Mutating an antibody Fv against an R3H domain-containing protein

A lysine on one helix of the target, an R3H domain-containing protein from Protostomia, lay among side chains from two heavy-chain loops of the starting antibody Fv. The structures and binding effects described here were all computed, and only experiments could confirm them.

Target: MLFADSSVETQYTDSSGVDLENFIKMTLNKNRNDRVMLLKLESDMICYIKESKNPYLKFPQMTSYHRMLVHRVAAFFGLDHNIDQSGKSVIVNKTANTRV

Starting design: VH: QVQLVQSGGEVKKPGASVKVSCKASGYRFTVYLISWVRQAPGQGLEWMGWILPKIGEVNYEQKFQGRVTMTTDTSTGTAYMELRSLTSDDTAVYYCAREGGDYSTTSDDDLDPVWGQGTTVTVSS VL: DIQLTQSPDSLAVSLGERATINCKSSQSLLYEDSDINYLAWYQQKPGQPPKLLIYWADKRASGVPDRFSGSGSGTDFTLTISSLQAEDVAVYYCQQSFGDVDTFGGGTKVDIK

Modelled complex:
């Protein structure tokens, strides 16, 4: 259970320079609601990576804050993450760098 | 579809314990909070606690701390609430509820909270 | 613990008229980073489990009629039923999920005048 383990083994930085490991640790401990969302994002992305043959996983429309959470968790797993045509939904896909 | 089906009603004597089960189906069990809420006859809703199955985190309302234990069995998708040292003040309908999600990557029927049908526990001598 | 105070305890409203229910929190329910107020409104009819009407203070749950609306931020919240219908006779509860423990308001019973 990767996010529930405070010993997350690698330090990740996205293209904007954000320390993804620190962001995830801080968010898991900030409040109950963000913790539950991060744990659900982890589960959904691991399931997509390990079990899905679909070229994409599309998330529903979200607030800007929640989309930021999706982007950063996707970056943590080495997934590509883009915005759909509406500007309100994140789409992720696997890459050569994707890992659990 | 998301469903929570609770165990049947129980009659208990003061000092006994009760364990109510809540069988969940139709969603990914581990990543939603399960809350337990009770309602005494003619009274309002009283939150007892929640459990997050993925990590086993529990939080109990202060008045139940030490008397309540909330657990899950992820292999069957079942949540349990055990209340010990019962008194007549514990007579109530006990509900389990899956809390709502902030998003769903499956059918959209997972966003709203889902409540079990309730389990009546009667404590009398 | 966060305390929620509902007012009034009960109200009677003529069919087609507006019903207004207030909920006051002992501390702010607003997470400023997300701009979300963690306040919900539930409807409960006799013999039934509660039904969600409003989440995040002002978002209508699926299948909830347009006459139900929520407003407010921080510590003061309102549920409005713009044109009361017979099927709206129920007890209404606010509920917070901001903290580590949840709480419910004491409830407001709504009847037809």

Residues are numbered sequentially along each chain, not by an antibody convention. Each candidate was made from and compared with the incumbent, the best design so far, and its mutations were kept only if it displaced that design.

Candidate 1. Heavy-chain Leu52Val and Glu99Tyr replaced residues that grazed the target, the leucine at Val36 and Leu39 and the glutamate at Arg32. The pair was expected to weaken the complex. Val52 only brushed target Leu39, and Tyr99 found no stable partner. Shortening one side chain and removing a negative charge near an arginine may both have contributed.

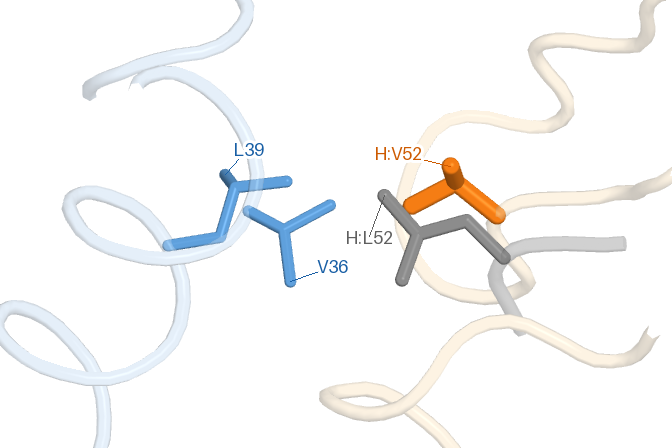
Heavy-chain Leu52Val beside target Val36 and Leu39, with the old side chain gray, the new one orange and target residues blue. These views use one predicted model apiece and draw its polar contacts as dashes; the text counts only contacts that most of the models share.

Candidate 2. Heavy-chain Leu33Lys and Thr105Lys altered a leucine lying against target Arg32 and Val36 and a threonine against target Leu57 and Phe59. The variant was predicted to lose much affinity. Lys33 brought a positive charge close to target Arg32, while Lys105 made no lasting contact. Repulsion and lost hydrophobic packing were plausible causes.

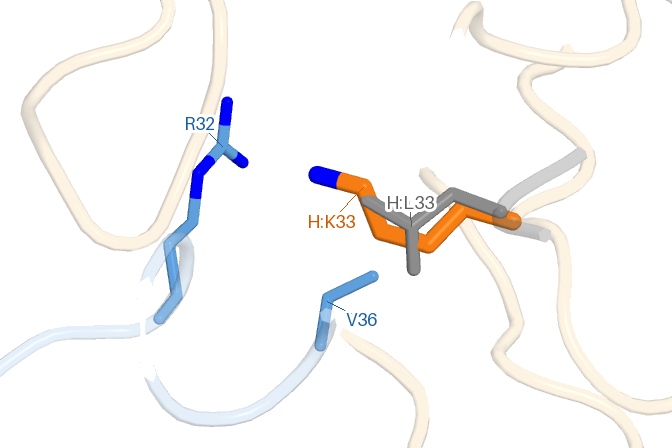
Heavy-chain Leu33Lys with target Arg32 and Val36.

Candidate 3. Heavy-chain Tyr103Glu was combined with light-chain Tyr38Phe. Tyr103 had nestled among target Met37, Lys40, Leu41, Phe59, Pro60 and Met62, hydrogen-bonding to Asp44 and the backbone of Lys40 and Leu41; Tyr38 had rested on target Asn33. Engineered into the incumbent, the mutations greatly loosened predicted binding. Glu103 lay against target Met62 and His66 without those hydrogen bonds, and Phe38 still met Asn33. Either mutation could have been responsible.

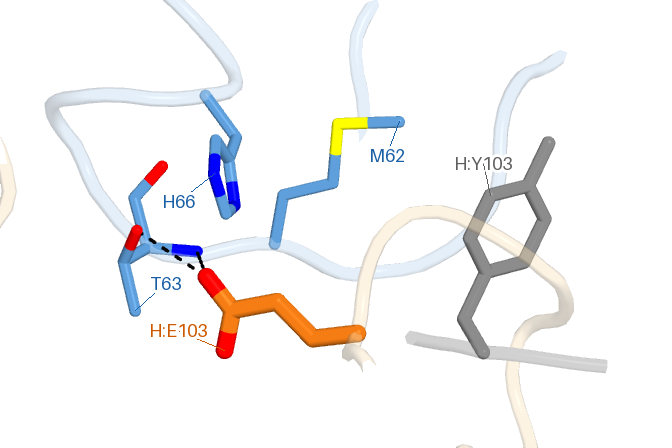
Heavy-chain Tyr103Glu near target Met62, Thr63 and His66, with the old binder laid onto the new pose.

Candidate 4. Heavy-chain Tyr32Asn removed a ring that touched and hydrogen-bonded to target Lys40, while Leu52Phe enlarged the residue skimming target Val36 and Leu39. The variant's computed affinity seemed about the same as the incumbent's. Asn32 lost hold of the lysine, but Phe52 settled against both hydrophobic residues, so a gain may have offset a loss.

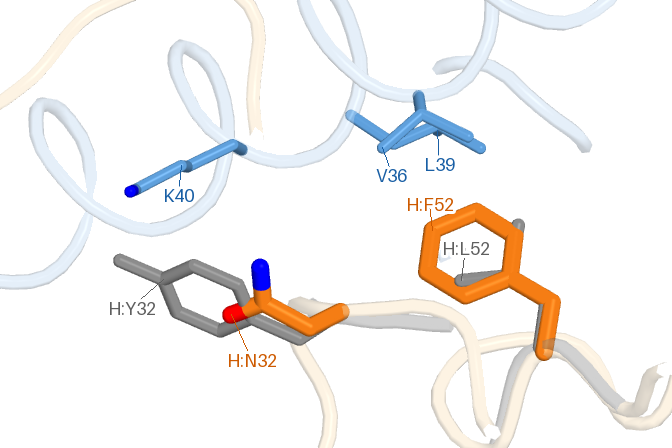
Heavy-chain Leu52Phe and Tyr32Asn with target Val36, Leu39 and Lys40.

Candidate 5. Heavy-chain Val31Ile lengthened a side chain touching target Lys40, and Tyr103Phe removed the hydroxyl that could hydrogen-bond to target Asp44. Modelled binding deteriorated. Ile31 kept its contact, whereas Phe103 shifted to target Met37, Met62 and His66 and made no hydrogen bonds. The hydroxyl probably positioned the ring, although the loss could not be assigned to it alone.

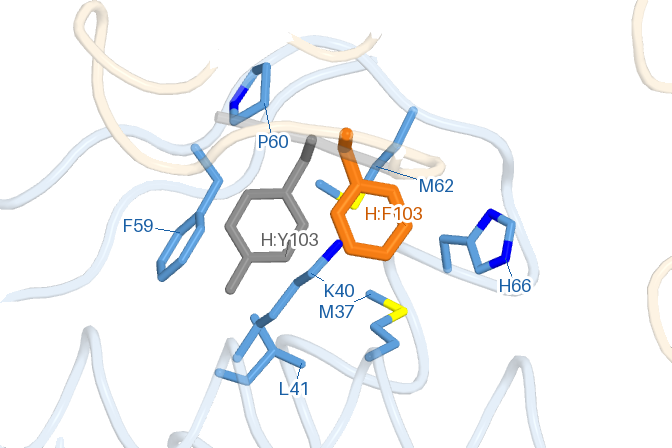
Heavy-chain Tyr103Phe among target Met37, Lys40, Phe59, Met62 and His66.

Candidate 6. Heavy-chain Ser104Gly deleted a side chain in faint contact with target Lys40 and Pro60. It was expected to leave the complex about as stable as before. Gly104 still grazed target Pro60, and although its neighbours lost a little contact, the serine side chain apparently contributed little.

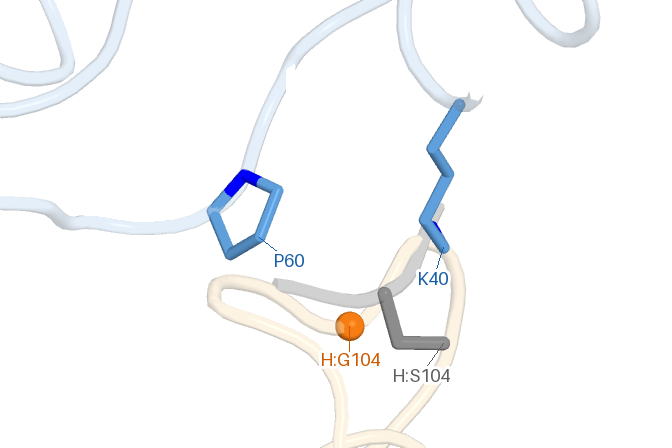
Heavy-chain Ser104Gly beside target Lys40 and Pro60.

Candidate 7. Light-chain Ser34Lys and Phe98Tyr changed a serine against target Tyr65 and a phenylalanine just reaching target Asn33. The variant was predicted to lose affinity. Lys34 nevertheless added a salt bridge to target Asp34 and a hydrogen bond to Asn31, and Tyr98 remained peripheral. Light-chain Ser97 lost its backbone hydrogen bond to target Arg32, but the contacts did not clearly explain the result.

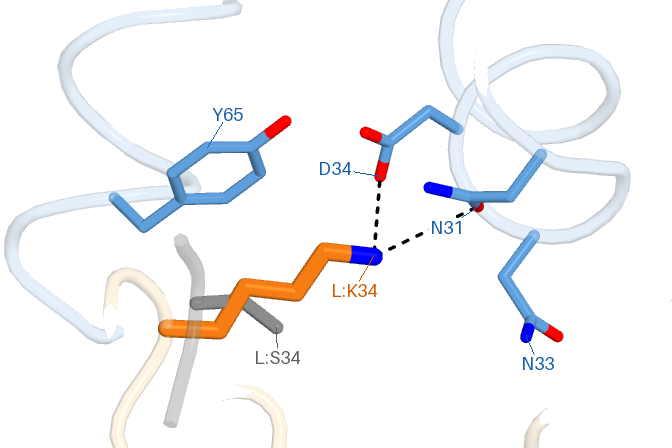
Light-chain Ser34Lys with target Asn31, Asp34 and Tyr65.

Candidate 8. Heavy-chain Val31Gln and Ser104Tyr enlarged a valine resting on target Lys40 and a serine at the edge of target Lys40 and Pro60. Built into the incumbent, they loosened predicted binding sharply. The variant could not be placed reliably on the target, so its contacts were unknown. A tyrosine might have been too bulky here, but that remained conjecture.

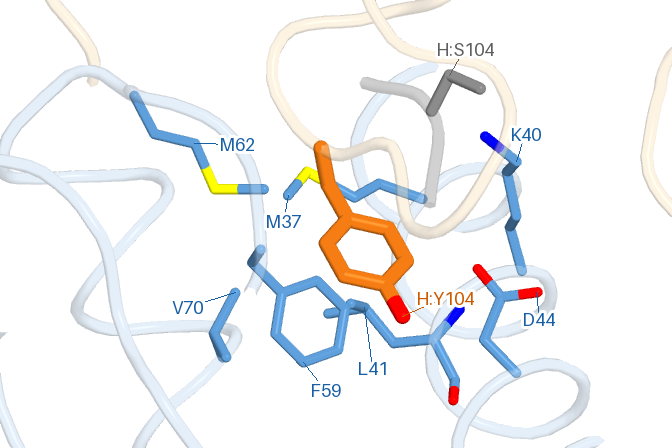
Heavy-chain Ser104Tyr near target Met37, Lys40, Leu41 and Phe59, with the variant laid onto the earlier design's pose.

Candidate 9. Heavy-chain Ile55Met, at a contact with target Ala4 and Leu39, accompanied Tyr103Glu in the pocket around target Met37 and Phe59. The computed affinity appeared to match the incumbent's. Met55 moved to target Arg35, and Glu103 hydrogen-bonded to target His66 and the backbone of Thr63, perhaps compensating for the missing ring. Glutamate was thus tolerable in this setting, which cast suspicion on light-chain Tyr38Phe in candidate 3.

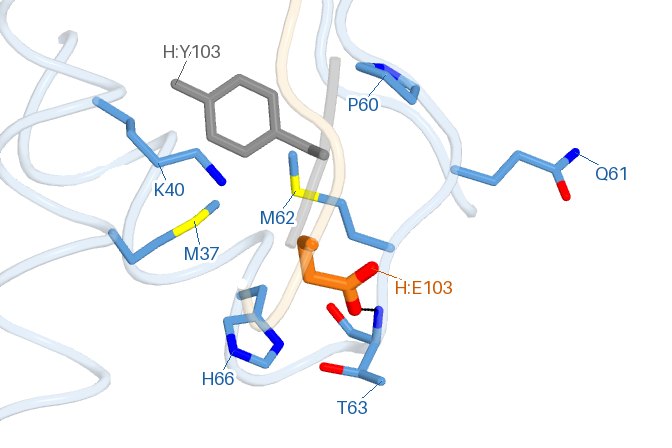
Heavy-chain Tyr103Glu with target Met37, Lys40, Met62, Thr63 and His66.

Candidate 10. Heavy-chain Leu33Phe put a ring where leucine had met target Arg32 and Val36, and Tyr103Phe again removed the hydroxyl near target Asp44. Modelled binding deteriorated severely. Phe33 kept the leucine's partners, but Phe103 retained only target Met37, and light-chain Ser97 lost its backbone bond to target Arg32. Extra bulk at position 33 may have disturbed the fit.

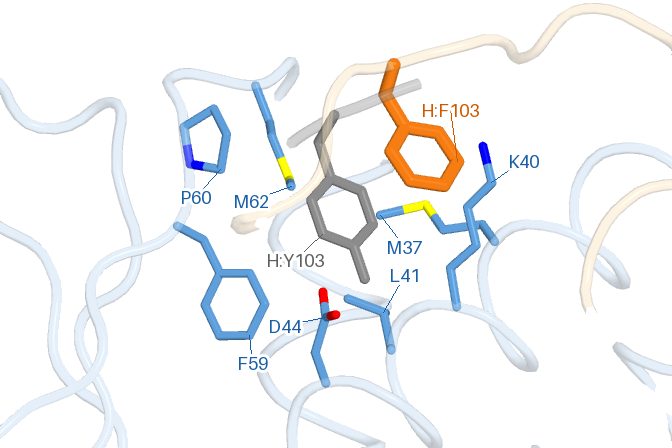
Heavy-chain Tyr103Phe with target Met37, Lys40, Asp44 and Phe59.

Candidate 11. Heavy-chain Leu33Ser shrank the residue covering target Arg32 and Val36, while Ser104Thr added a methyl group near target Lys40 and Pro60. The pair was expected to weaken the complex. Ser33 made no persistent contact, and Thr104 only skimmed target Pro60. Smaller, larger and charged replacements for Leu33 had now all accompanied predicted losses, suggesting that leucine's size and hydrophobicity suited this spot.

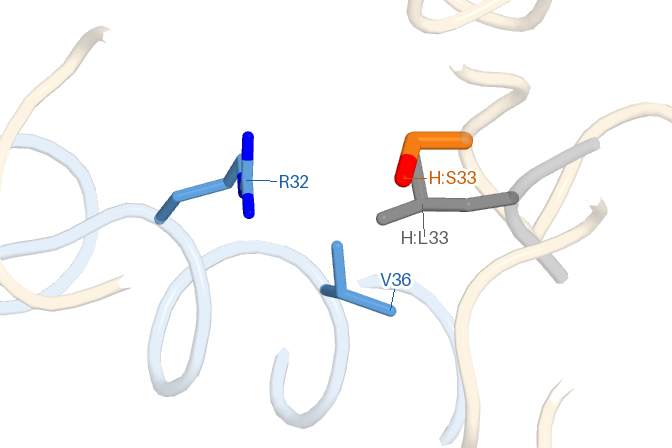
Heavy-chain Leu33Ser with target Arg32 and Val36.

Candidate 12. Heavy-chain Ile55Asn and Tyr103Arg replaced the isoleucine against target Ala4 and Leu39 and the tyrosine in the Met37 pocket. The variant was predicted to lose affinity. Asn55 hydrogen-bonded to the backbone of target Ala4, Arg103 only grazed target Pro60, Gln61 and Met62, and heavy-chain Lys54 lost its salt bridge to target Glu42. The new polar groups probably did not repay the lost packing.

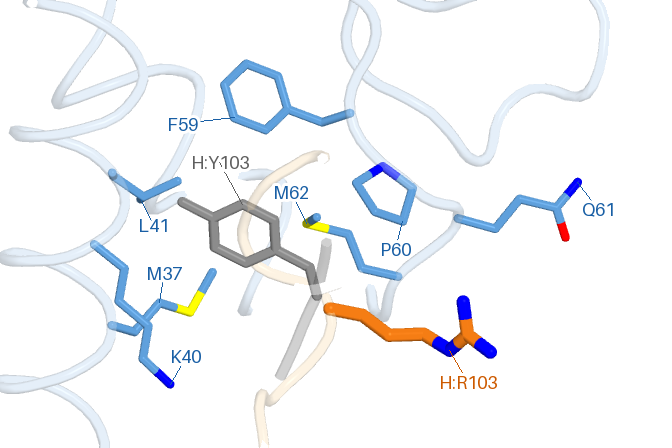
Heavy-chain Tyr103Arg near target Met37, Pro60, Gln61 and Met62.

Candidate 13. Heavy-chain Glu99Asp shortened an acid in marginal contact with target Arg32. Introduced into the incumbent, it essentially preserved predicted binding. Asp99 had no stable partner, so direct contact seemed dispensable, though the retained charge may still have helped.

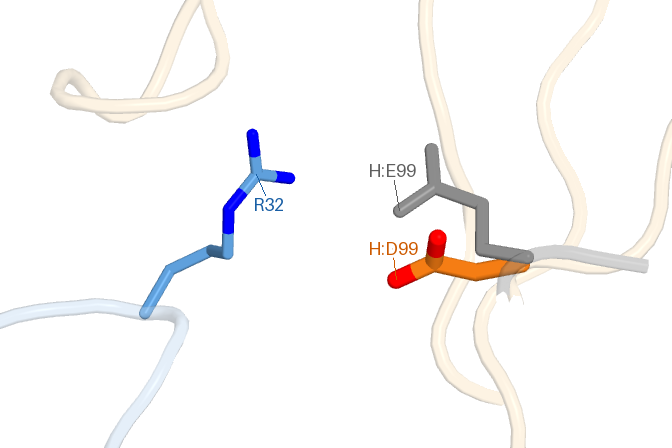
Heavy-chain Glu99Asp near target Arg32.

Candidate 14. Heavy-chain Tyr103Val, alone, removed the ring that reached target Leu41, Asp44 and Phe59. The computed affinity was seemingly unchanged. Val103 touched target Met37, Met62 and His66 and kept the backbone hydrogen bond to Lys40, while heavy-chain Thr105 took over bonding to target Asp44. The loop could apparently rearrange, making the tyrosine less essential than its contacts implied.

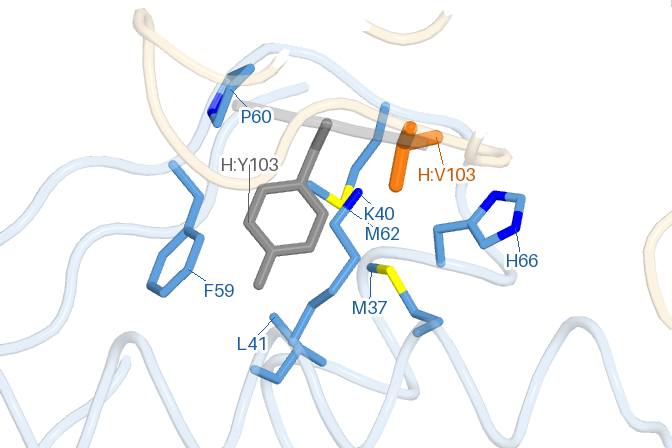
Heavy-chain Tyr103Val among target Met37, Lys40, Met62 and His66.

Candidate 15. Heavy-chain Tyr32Glu replaced the ring against target Lys40, and light-chain Tyr38Phe removed the hydroxyl from the ring on target Asn33. Modelled binding declined. Glu32 formed a salt bridge with the lysine and Phe38 kept its contact, but heavy-chain Lys54 parted from target Leu39 and Glu42. As in candidate 3, the missing hydroxyl was a suspect, though never tested alone.

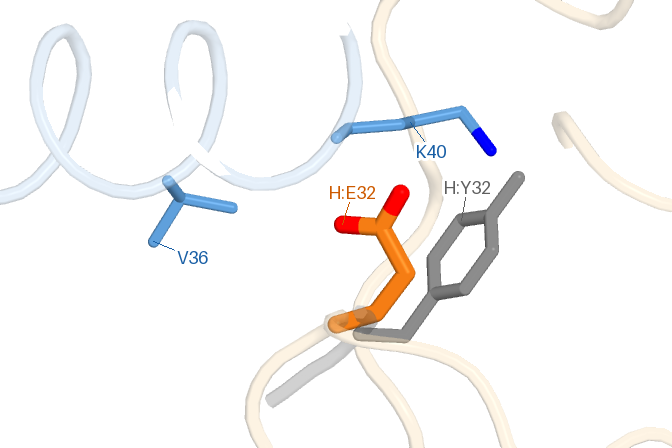
Heavy-chain Tyr32Glu with target Val36 and Lys40.

Candidate 16. Light-chain Ser97Thr added a methyl group to a residue whose backbone hydrogen-bonded to target Arg32 and Asn33. It was expected to strengthen the complex, and this candidate became the incumbent. Thr97 kept both bonds, and light-chain Tyr31 gained hydrogen bonds to target Asn31 and Asn33. The branched side chain may have steadied the surrounding loops.

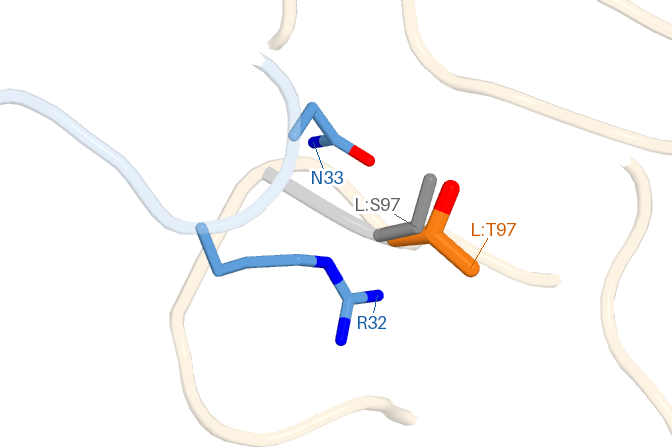
Light-chain Ser97Thr with target Arg32 and Asn33.

Candidate 17. Light-chain Tyr38Asn replaced the ring lying against target Asn33. The variant was predicted to lose much of the new incumbent's affinity. Asn38 hydrogen-bonded to target Asn33, but light-chain Tyr31 and Thr97 both lost their bonds to it. Together with the phenylalanine variants, this suggested that the whole tyrosine helped organise these contacts.

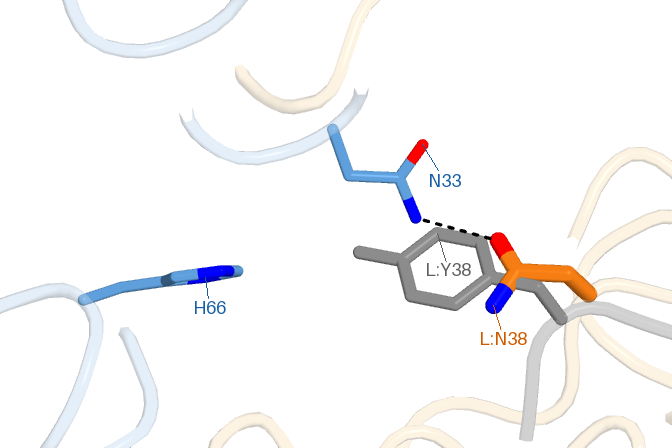
Light-chain Tyr38Asn with target Asn33 and His66.

Candidate 18. Heavy-chain Lys54Tyr replaced a lysine that touched target Met1 and Leu39 and paired with Glu42; Thr105Val changed a threonine then touching target Phe59. Engineered into the incumbent, the mutations tightened predicted binding, and both were kept. Tyr54 retained the lysine's packing, reached target Ser43 and hydrogen-bonded to Glu42, while Val105 met target Leu57 as well as Phe59. Broader nonpolar contact probably helped, although the mutations' shares could not be separated.

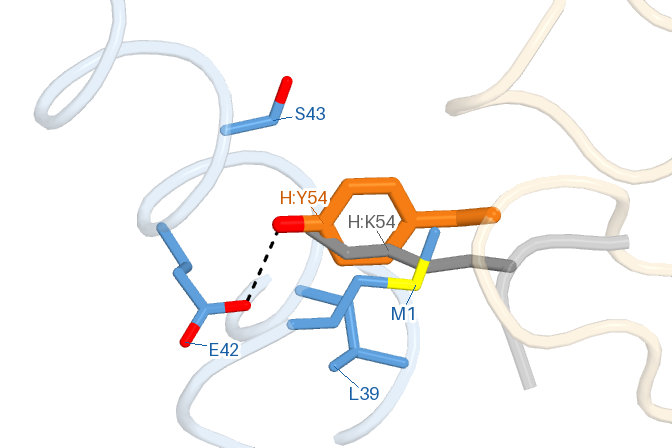
Heavy-chain Lys54Tyr with target Met1, Leu39, Glu42 and Ser43.

The best design overall was candidate 18, carrying light-chain Ser97Thr and heavy-chain Lys54Tyr and Thr105Val. Its interface was modelled with confidence, and it was predicted to bind far better than the starting design.

Final design: VH: QVQLVQSGGEVKKPGASVKVSCKASGYRFTVYLISWVRQAPGQGLEWMGWILPYIGEVNYEQKFQGRVTMTTDTSTGTAYMELRSLTSDDTAVYYCAREGGDYSVTSDDDLDPVWGQGTTVTVSS VL: DIQLTQSPDSLAVSLGERATINCKSSQSLLYEDSDINYLAWYQQKPGQPPKLLIYWADKRASGVPDRFSGSGSGTDFTLTISSLQAEDVAVYYCQQTFGDVDTFGGGTKVDIK

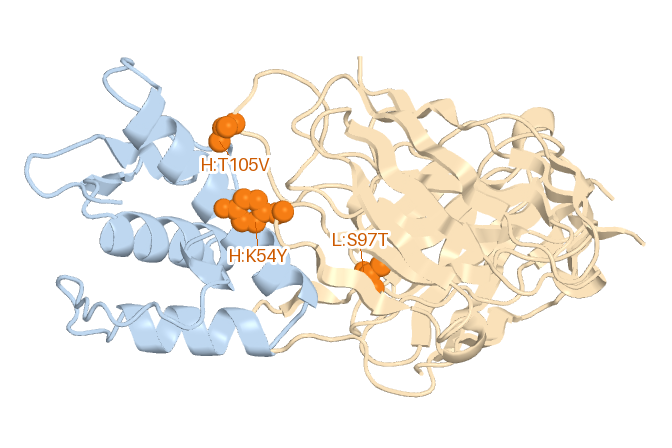
The final complex, with the target pale blue, the binder pale orange and side chains that differ from the start as orange spheres.

Against this target, the predictions favored light-chain Tyr38 and Thr97 around target Asn33, and heavy-chain Leu33 over target Arg32 and Val36. They also favored, as a pair, an aromatic hydrogen-bond donor at heavy-chain 54 beside target Leu39 and Glu42 and a small hydrophobic residue at heavy-chain 105 against target Leu57 and Phe59. Heavy-chain Tyr103 filled the Met37 pocket, although valine served comparably, and heavy-chain 104 was best left small. Salt bridges, never themselves mutated away, joined heavy-chain Arg28 and Glu57 to target Asp44 and Arg35, and light-chain Asp33 and Asp102 to target Lys30 and Arg32.

The predictions argued against replacing light-chain Tyr38 and, less directly because the mutations came in pairs, against positive charge at heavy-chain 33, 103 or 105, phenylalanine at 103 and bulk at 104. A new salt bridge or hydrogen bond was no guarantee of predicted gain, particularly when existing contacts were lost with it.